# A nanobody against a bacterial integrating conjugative element protein

A glutamate on a helix, set beside a patch of leucine, isoleucine and valine, marks this site on a bacterial integrating conjugative element protein. All structures and binding effects here are predictions, not experimental findings.

Target: MKKHNKTWTRLIFLLCIISVALSKNSSAADFVYKKILLTQPINLVNIESYVNEILVVEPNFMIVKINKNTVIPGISLSPTKESDFIQRRVDIYFQDKQQLAHILKAGVDIFHKTKQKIVGRAFDAQIKQLEALGLTIFVGDNL

Starting nanobody: QVQLVESGGGLVQPGRSLRLSCAASGYISSKYIMAWYRQAPGKQRELVASIIGDTNTSYADSVKGRFTISRDNGKNTVYLQMNSLKPEDTAVYYCNVFKSSYWGQGTQVTVSS

The two are predicted to dock like this:
């Protein structure tokens, strides 16, 4: 009875690993990223069931993760590029109120602020804009 | 990590109003889509209201014109103003970052004569 249980336990464990792997591979192959423009009102109640994840929200667009070949009635789905959704963790140092105002105007997604720095996330274009203004920025891993 | 705590639920008579609050701790980006869901006994959880940014709001047809979602980014709080309450609004109301695993524990709203 106990020796029989060890054999069955290893078999059950192997079957669980195979099942999880198959499910993961199927799910990974079925998703794409698309852009939705927010220039017109969109009722999120009507699109909730089509959307798996929200990656980016900006004033005029969002990037969504959807199943491959999904069509959302009344919604235009556009291709995406990395510059639309890749953001980096940033520490942005400022020396005065004018530099702080530049950070705020650039639209950096702020996590918190100390007396000397903003900690947040930013697109590469925002980082370039602020570096061109002379701000010191430390760039971390992708988010 | 984000922790969400709802408050403001209770027992009210039909036609009355309640204001729900969702206080967040930790990071809430002003760019997150915030949402209110509700779940009545024996029913599926349903999206009731959502807000993109400060002003881009959406509502389920059953609450449109009666409920108003808003947010105060300075207080890290999302609100649901519920006017002209009906017995069918009876449910547990949940705050959620839309399409995320960040949920509150819920607050009970009971509308009964």
């Amino acid at each position: 009875m106990k020796k029989h249980n060890k054999t069955w336990t290893r078999l059950i464990f192997l079957l669980c690993i195979i099942s999880v792997a198959l499910s993961k591979n199927s799910s990974a192959a079925d998703f794409v990223y698309k852009k939705i423009l927010l220039t017109q009102p969109i009722n999120l109640v009507n699109i909730e069931s089509y959307v798996n994840e929200i990656l980016v929200v900006e004033p005029n667009f969002m990037i969504v993760k959807i199943n491959k070949n999904t069509v959302i009635p009344g919604i235009s789905l556009s291709p995406t590029k990395e510059s639309d959704f890749i953001q980096r963790r940033v520490d942005i140092y400022f020396q005065d109120k004018q530099q702080l105002a530049h950070i705020l105007k650039a639209g950096v997604d702020i996590f918190h602020k100390t007396k000397q720095k903003i900690v947040g996330r930013a697109f590469d274009a925002q980082i370039k804009q602020l570096e061109a203004l002379g701000l010191t920025i430390f760039v971390g891993d992708n988010l | 990590q984000v922790q969400l705590v709802e408050s403001g639920g209770g027992l009210v008579q039909p036609g009355r109003s309640l204001r729900l609050s969702c206080a967040a701790s930790g990071y809430i980006s002003s760019k997150y889509i915030m949402a209110w869901y509700r779940q009545a006994p024996g029913k599926q959880r349903e999206l009731v209201a959502s807000i993109i940014g400060d002003t881009n709001t959406s509502y389920a047809d059953s609450v449109k014109g009666r409920f108003t979602i808003s947010r105060d980014n300075g207080k890290n709080t999302v609100y649901l103003q519920m006017n002209s309450l009906k017995p069918e609004d009876t449910a547990v109301y949940y705050c959620n970052v839309f399409k995320s695993s960040y949920w509150g524990q819920g607050t009970q709203v009971t509308v009964s004569s």

Numbering runs sequentially along each chain, without an antibody scheme. Mutations are always in the binder, and each mutant is made from and compared with the parent, the best design so far.

## 1. S30R and I33Y

In CDR1, Ser30 grazes target Asp109, while Ile33 rests on target Leu44, Ile54 and Val57. This mutant should bind far less avidly than the parent. No reliable pose emerges; tyrosine may crowd the hydrophobic patch, though arginine could also contribute.

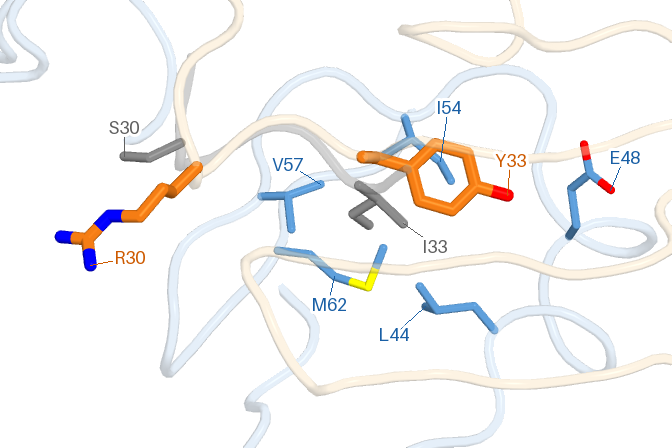
I33Y and S30R near target Leu44, Ile54 and Val57, with old side chains gray, new ones orange and target residues blue. Dashes in these pictures mark polar contacts in a single prediction; the text counts only contacts that most of the models share.

## 2. S29A and N56G

Ser29 hydrogen-bonds to target Asp109, and Asn56 in CDR2 brushes target Ile42. Against the parent, the mutant ranks far lower for predicted binding. Ala29 cannot keep the hydrogen bond, a likely cost, and Gly56 has no steady contact. Binder Tyr27 gains target His112, but Lys31, Ile33 and Ile52 lose some packing.

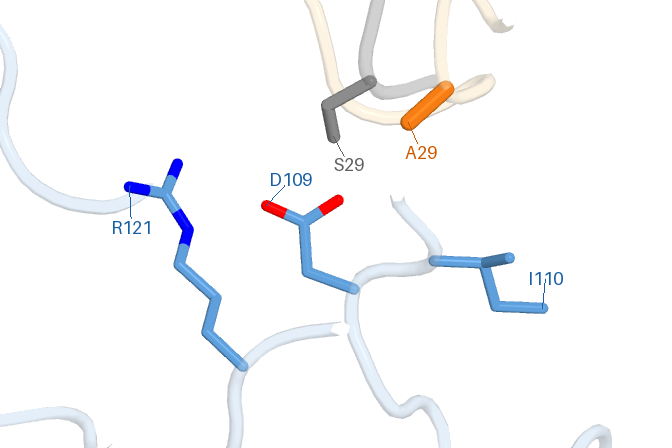
S29A beside target Asp109, Ile110 and Arg121.

## 3. G53F, D54T and S100T

Gly53 and Asp54 in CDR2 and Ser100 in CDR3 have no steady target contact. The mutant's predicted binding is stronger than the parent's, and all three mutations carry forward. Phe53 covers target Val57, Glu58 and Pro59, although binder Lys31 loses its packing on that glutamate. Neither threonine makes a steady contact, so the ring is the likeliest contributor, without being tested alone.

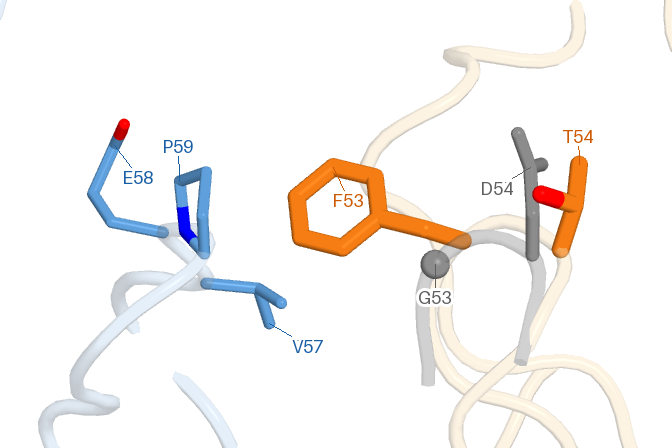
G53F and D54T with target Val57, Glu58 and Pro59.

## 4. S58G and F98D

Ser58 lies against target Asn43 and Leu44, hydrogen-bonding to the latter's backbone. Phe98 in CDR3 contacts target Leu44, Glu48 and Ile54. So mutated, the binder is expected to bind much less strongly. Its placement is uncertain. Glycine removes a hydroxyl, and aspartate probably brings negative charge to hydrophobic residues and a glutamate.

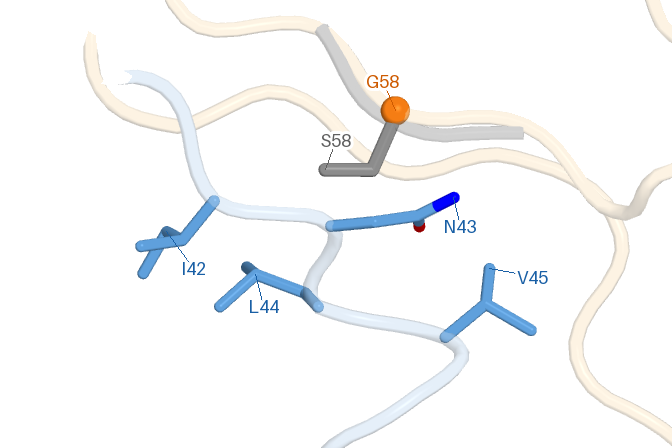
S58G, overlaid on the parent's pose, near target Ile42, Asn43 and Leu44.

## 5. S29G, I33S and F98D

Ser29 bonds to target Asp109, while Ile33 and Phe98 share the patch around target Leu44 and Ile54. These mutations leave a much weaker predicted binder, with no trustworthy pose. Losing both hydrophobic side chains and a hydrogen bond plausibly removes too much support.

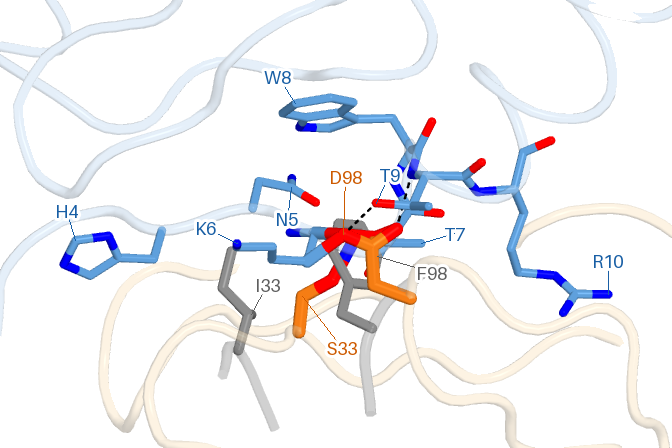
F98D and I33S with target residues His4 through Arg10.

## 6. S58R and Y59R

Ser58 sits against target Asn43 and Leu44, and the backbone of neighboring Tyr59 hydrogen-bonds to that asparagine. Relative to the parent, the mutations seem to strongly disfavor complex formation in the model. The pose is unresolved, but long, charged side chains may not fit such a close approach.

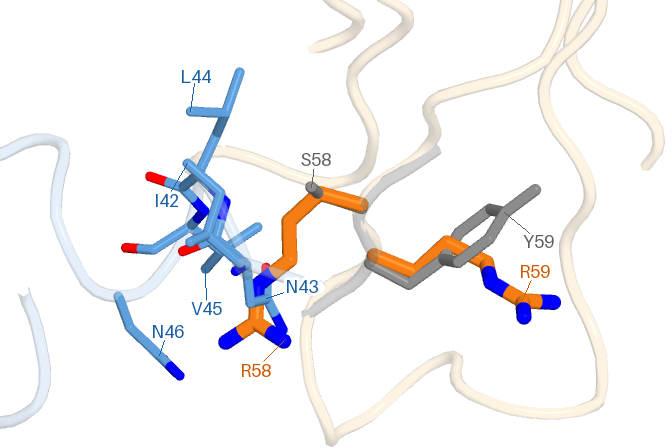
S58R and Y59R, overlaid on the parent's pose, beside target Ile42 through Asn46.

## 7. Y27L, K31Y and K99H

Tyr27 leans on target Phe111. Lys31 forms a salt bridge with target Glu58 and bonds to the target backbone at Gly107; Lys99 bonds to it at Glu48 and Val51. The mutant should bind far less avidly than the parent. No dependable pose results. Neither lysine replacement offers the same flexible reach and positive charge, which probably matters on this acidic surface.

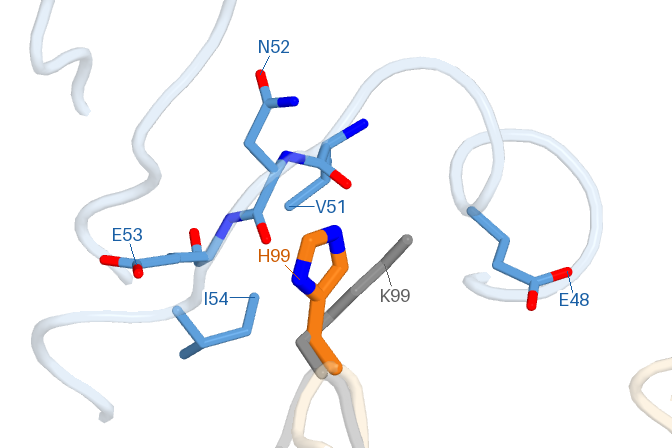
K99H, overlaid on the parent's pose, near target Glu48, Val51 and Ile54.

## 8. Y27W, I52K and F98G

Tyr27 contacts target Phe111, Ile52 meets target Leu38 and Leu44, and Phe98 also covers that second leucine. This mutant ranks far below the parent in predicted binding and cannot be placed with confidence. Deleting a ring and putting charge beside leucines could each undermine the hydrophobic contact; tryptophan's share is unknown.

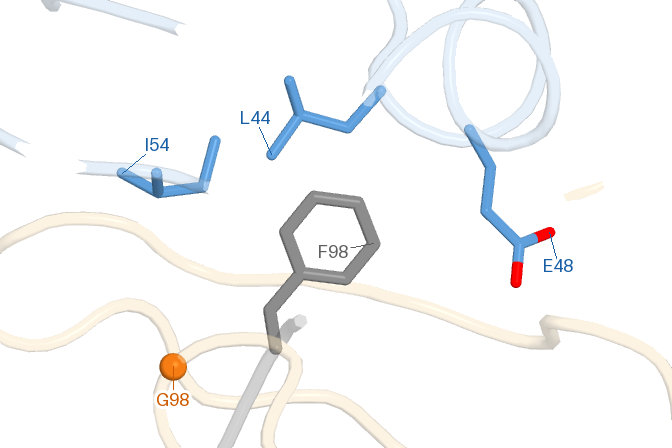
F98G, overlaid on the parent's pose, with target Leu44, Glu48 and Ile54.

## 9. S29A, K31S and F98Y

Ser29 bonds to target Asp109, Lys31 pairs with target Glu58, and Phe98 lies on target Leu44, Glu48 and Ile54. Modelled binding is much weaker than the parent's. Tyr98 keeps the ring's contacts, but Ala29 loses its hydrogen bond and Ser31 merely rests on target Gly107. Binder Tyr27 and Ser58 also lose packing. The missing polar bonds in CDR1 are the likelier cause.

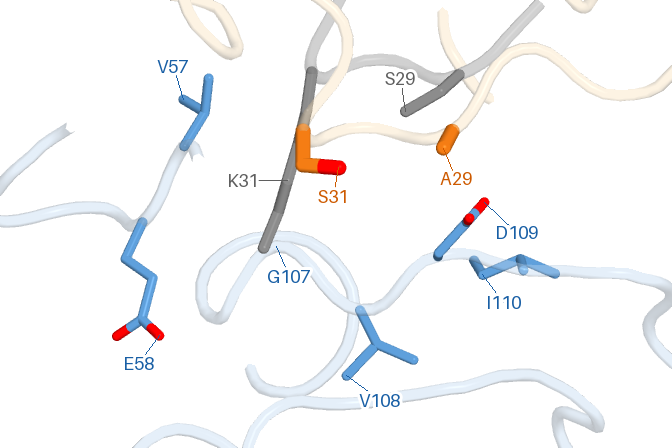
K31S and S29A near target Glu58, Gly107 and Asp109.

## 10. I52M and T55G

In CDR2, Ile52 sits on target Leu38 and Leu44, while Thr55 has no steady contact. With these mutations the binder is expected to bind more strongly, and both are kept. Met52 only grazes the leucines, Gly55 makes no steady contact, and binder Ile33 and Ser50 lose some packing.

The gains appear in CDR1: Tyr27 reaches target His112, Ser29 meets target Phe111, and the Ser30 backbone bonds to target Asp109. A small shift in the binder's seating may explain this.

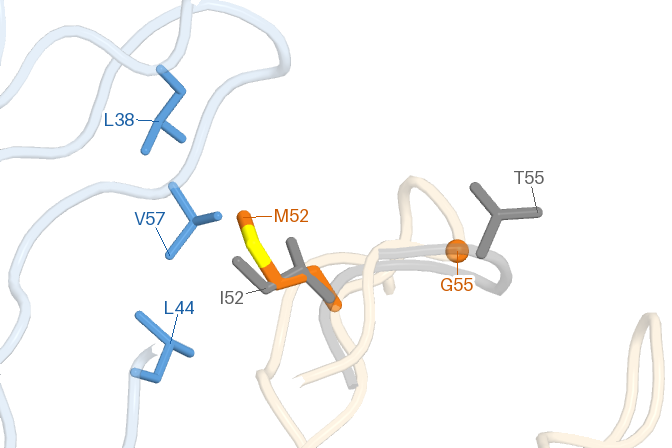
I52M and T55G near target Leu38, Leu44 and Val57, with the parent overlaid on the mutant's pose.

## 11. S30R and M52Q

Ser30 now hydrogen-bonds to target Asp109 and the backbone of target Ile110, while Met52 lightly touches target Leu38, Leu44 and Val57. The mutations leave a far weaker predicted binder. Arg30 loses those bonds and only brushes target Leu104 and Gly107, suggesting that it is too large to sit against the strand. Gln52 keeps light contact, though its amide may suit leucines poorly.

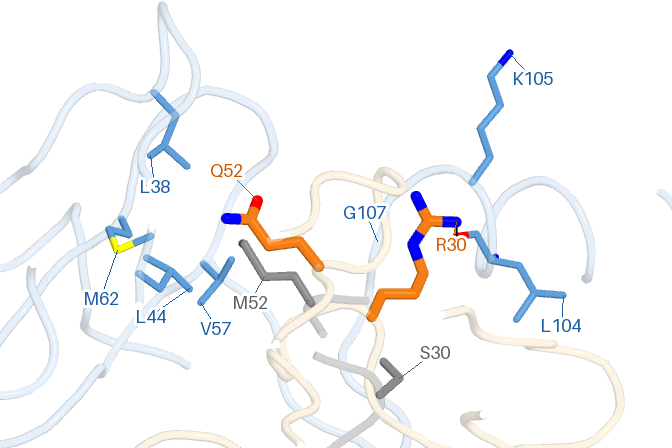
S30R and M52Q with target Leu38, Leu44, Leu104 and Gly107.

## 12. K31G, M52D and K99I

Lys31 and Lys99 form salt bridges with target Glu58 and Glu48 respectively, and Met52 skims target Leu38 and Leu44. In the model, the mutations seem to disfavor the complex heavily. No convincing pose forms. Removing both positive charges and adding a negative one probably clashes with the acidic site.

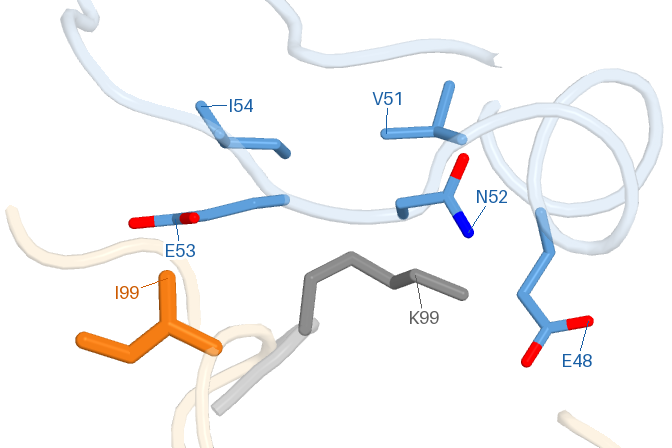
K99I, overlaid on the parent's pose, near target Glu48, Val51 and Ile54.

## 13. Y32A and M34L

Tyr32 and Met34 flank Ile33 in CDR1, and neither steadily touches the target. This mutant should bind more avidly than the parent, and it becomes the new parent. Ala32 and Leu34 make no steady contact either, so the interface contacts do not explain the gain.

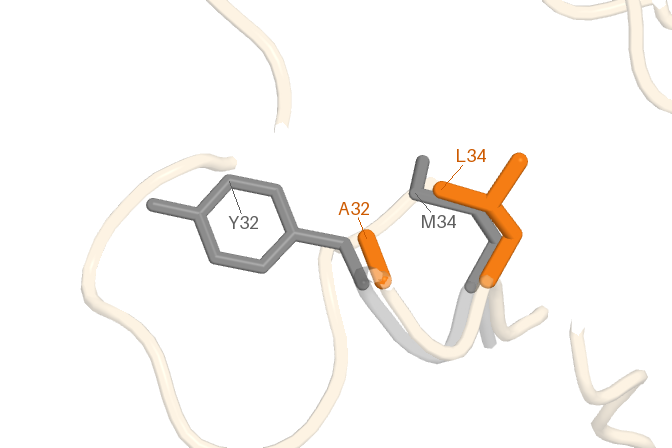
Y32A and M34L, with no target residue close enough to be drawn.

## 14. I33L and K99Y

Ile33 rests on target Leu44 and Val57, while Lys99 pairs with target Glu48 and bonds to nearby backbone. The mutant ranks far lower than the parent for predicted binding, and its pose is unreliable. Tyrosine cannot reproduce the salt bridge, a plausible cause, though leucine's different branching may also matter.

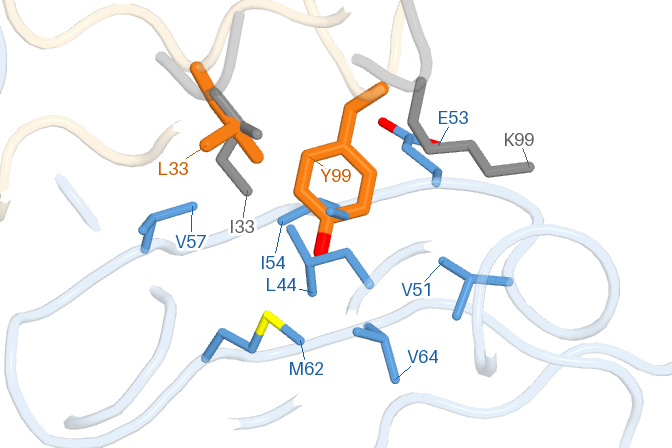
K99Y and I33L, overlaid on the parent's pose, near target Leu44, Val51, Ile54 and Val57.

## 15. S30Y, F53M and T54I

Ser30 bonds to target Asp109 and Ile110, Phe53 covers target Val57 through Pro59, and Thr54 now touches that proline. Computed binding is much weaker than the parent's. Ile54 keeps the proline contact, but Met53 has no steady partner. Tyr30 bonds to the backbone of target Val108 instead, and binder Tyr27 and Ser29 lose packing on target His112 and Phe111 respectively. Both the missing Phe53 ring and a disturbed CDR1 probably contribute.

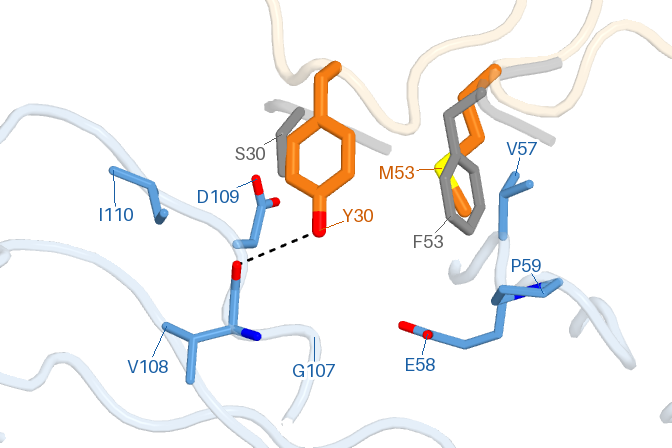
S30Y and F53M near target Val57, Pro59, Val108 and Asp109.

## What this target wants

The best design is mutant 13, carrying Y32A, M34L, I52M, G53F, D54T, T55G and S100T. It has a confident modelled interface and is predicted to bind far better than the starting nanobody.

Final nanobody: QVQLVESGGGLVQPGRSLRLSCAASGYISSKAILAWYRQAPGKQRELVASIMFTGNTSYADSVKGRFTISRDNGKNTVYLQMNSLKPEDTAVYYCNVFKTSYWGQGTQVTVSS

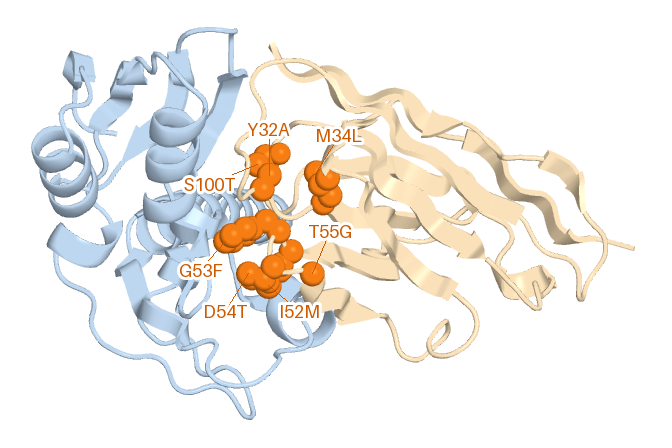
The final complex, with the target pale blue, the binder pale orange and side chains that differ from the start as orange spheres.

The predictions favor a hydrophobic center, with binder Ile33 and Phe98 over target Leu44, nonpolar methionine at binder position 52, and Phe53 across target Val57 through Pro59. Around it, they favor binder Lys31 and Lys99, paired with target Glu58 and Glu48 and bonded to nearby backbone.

Small hydroxyl side chains suit the close approaches: binder Ser29 and Ser30 at target Asp109 and Ile110, and binder Ser58 at the target backbone of Ile42 and Leu44. Binder Tyr27 covers target Phe111 and His112. Framework Tyr37 and Leu47 contact target Glu48 but are never varied.

The predictions argue against bulk at binder positions 30 and 58, polar or charged replacements in the hydrophobic center, and removing either lysine or the Ser29 hydroxyl. Every mutant combines mutations, so these single-position preferences remain inferences.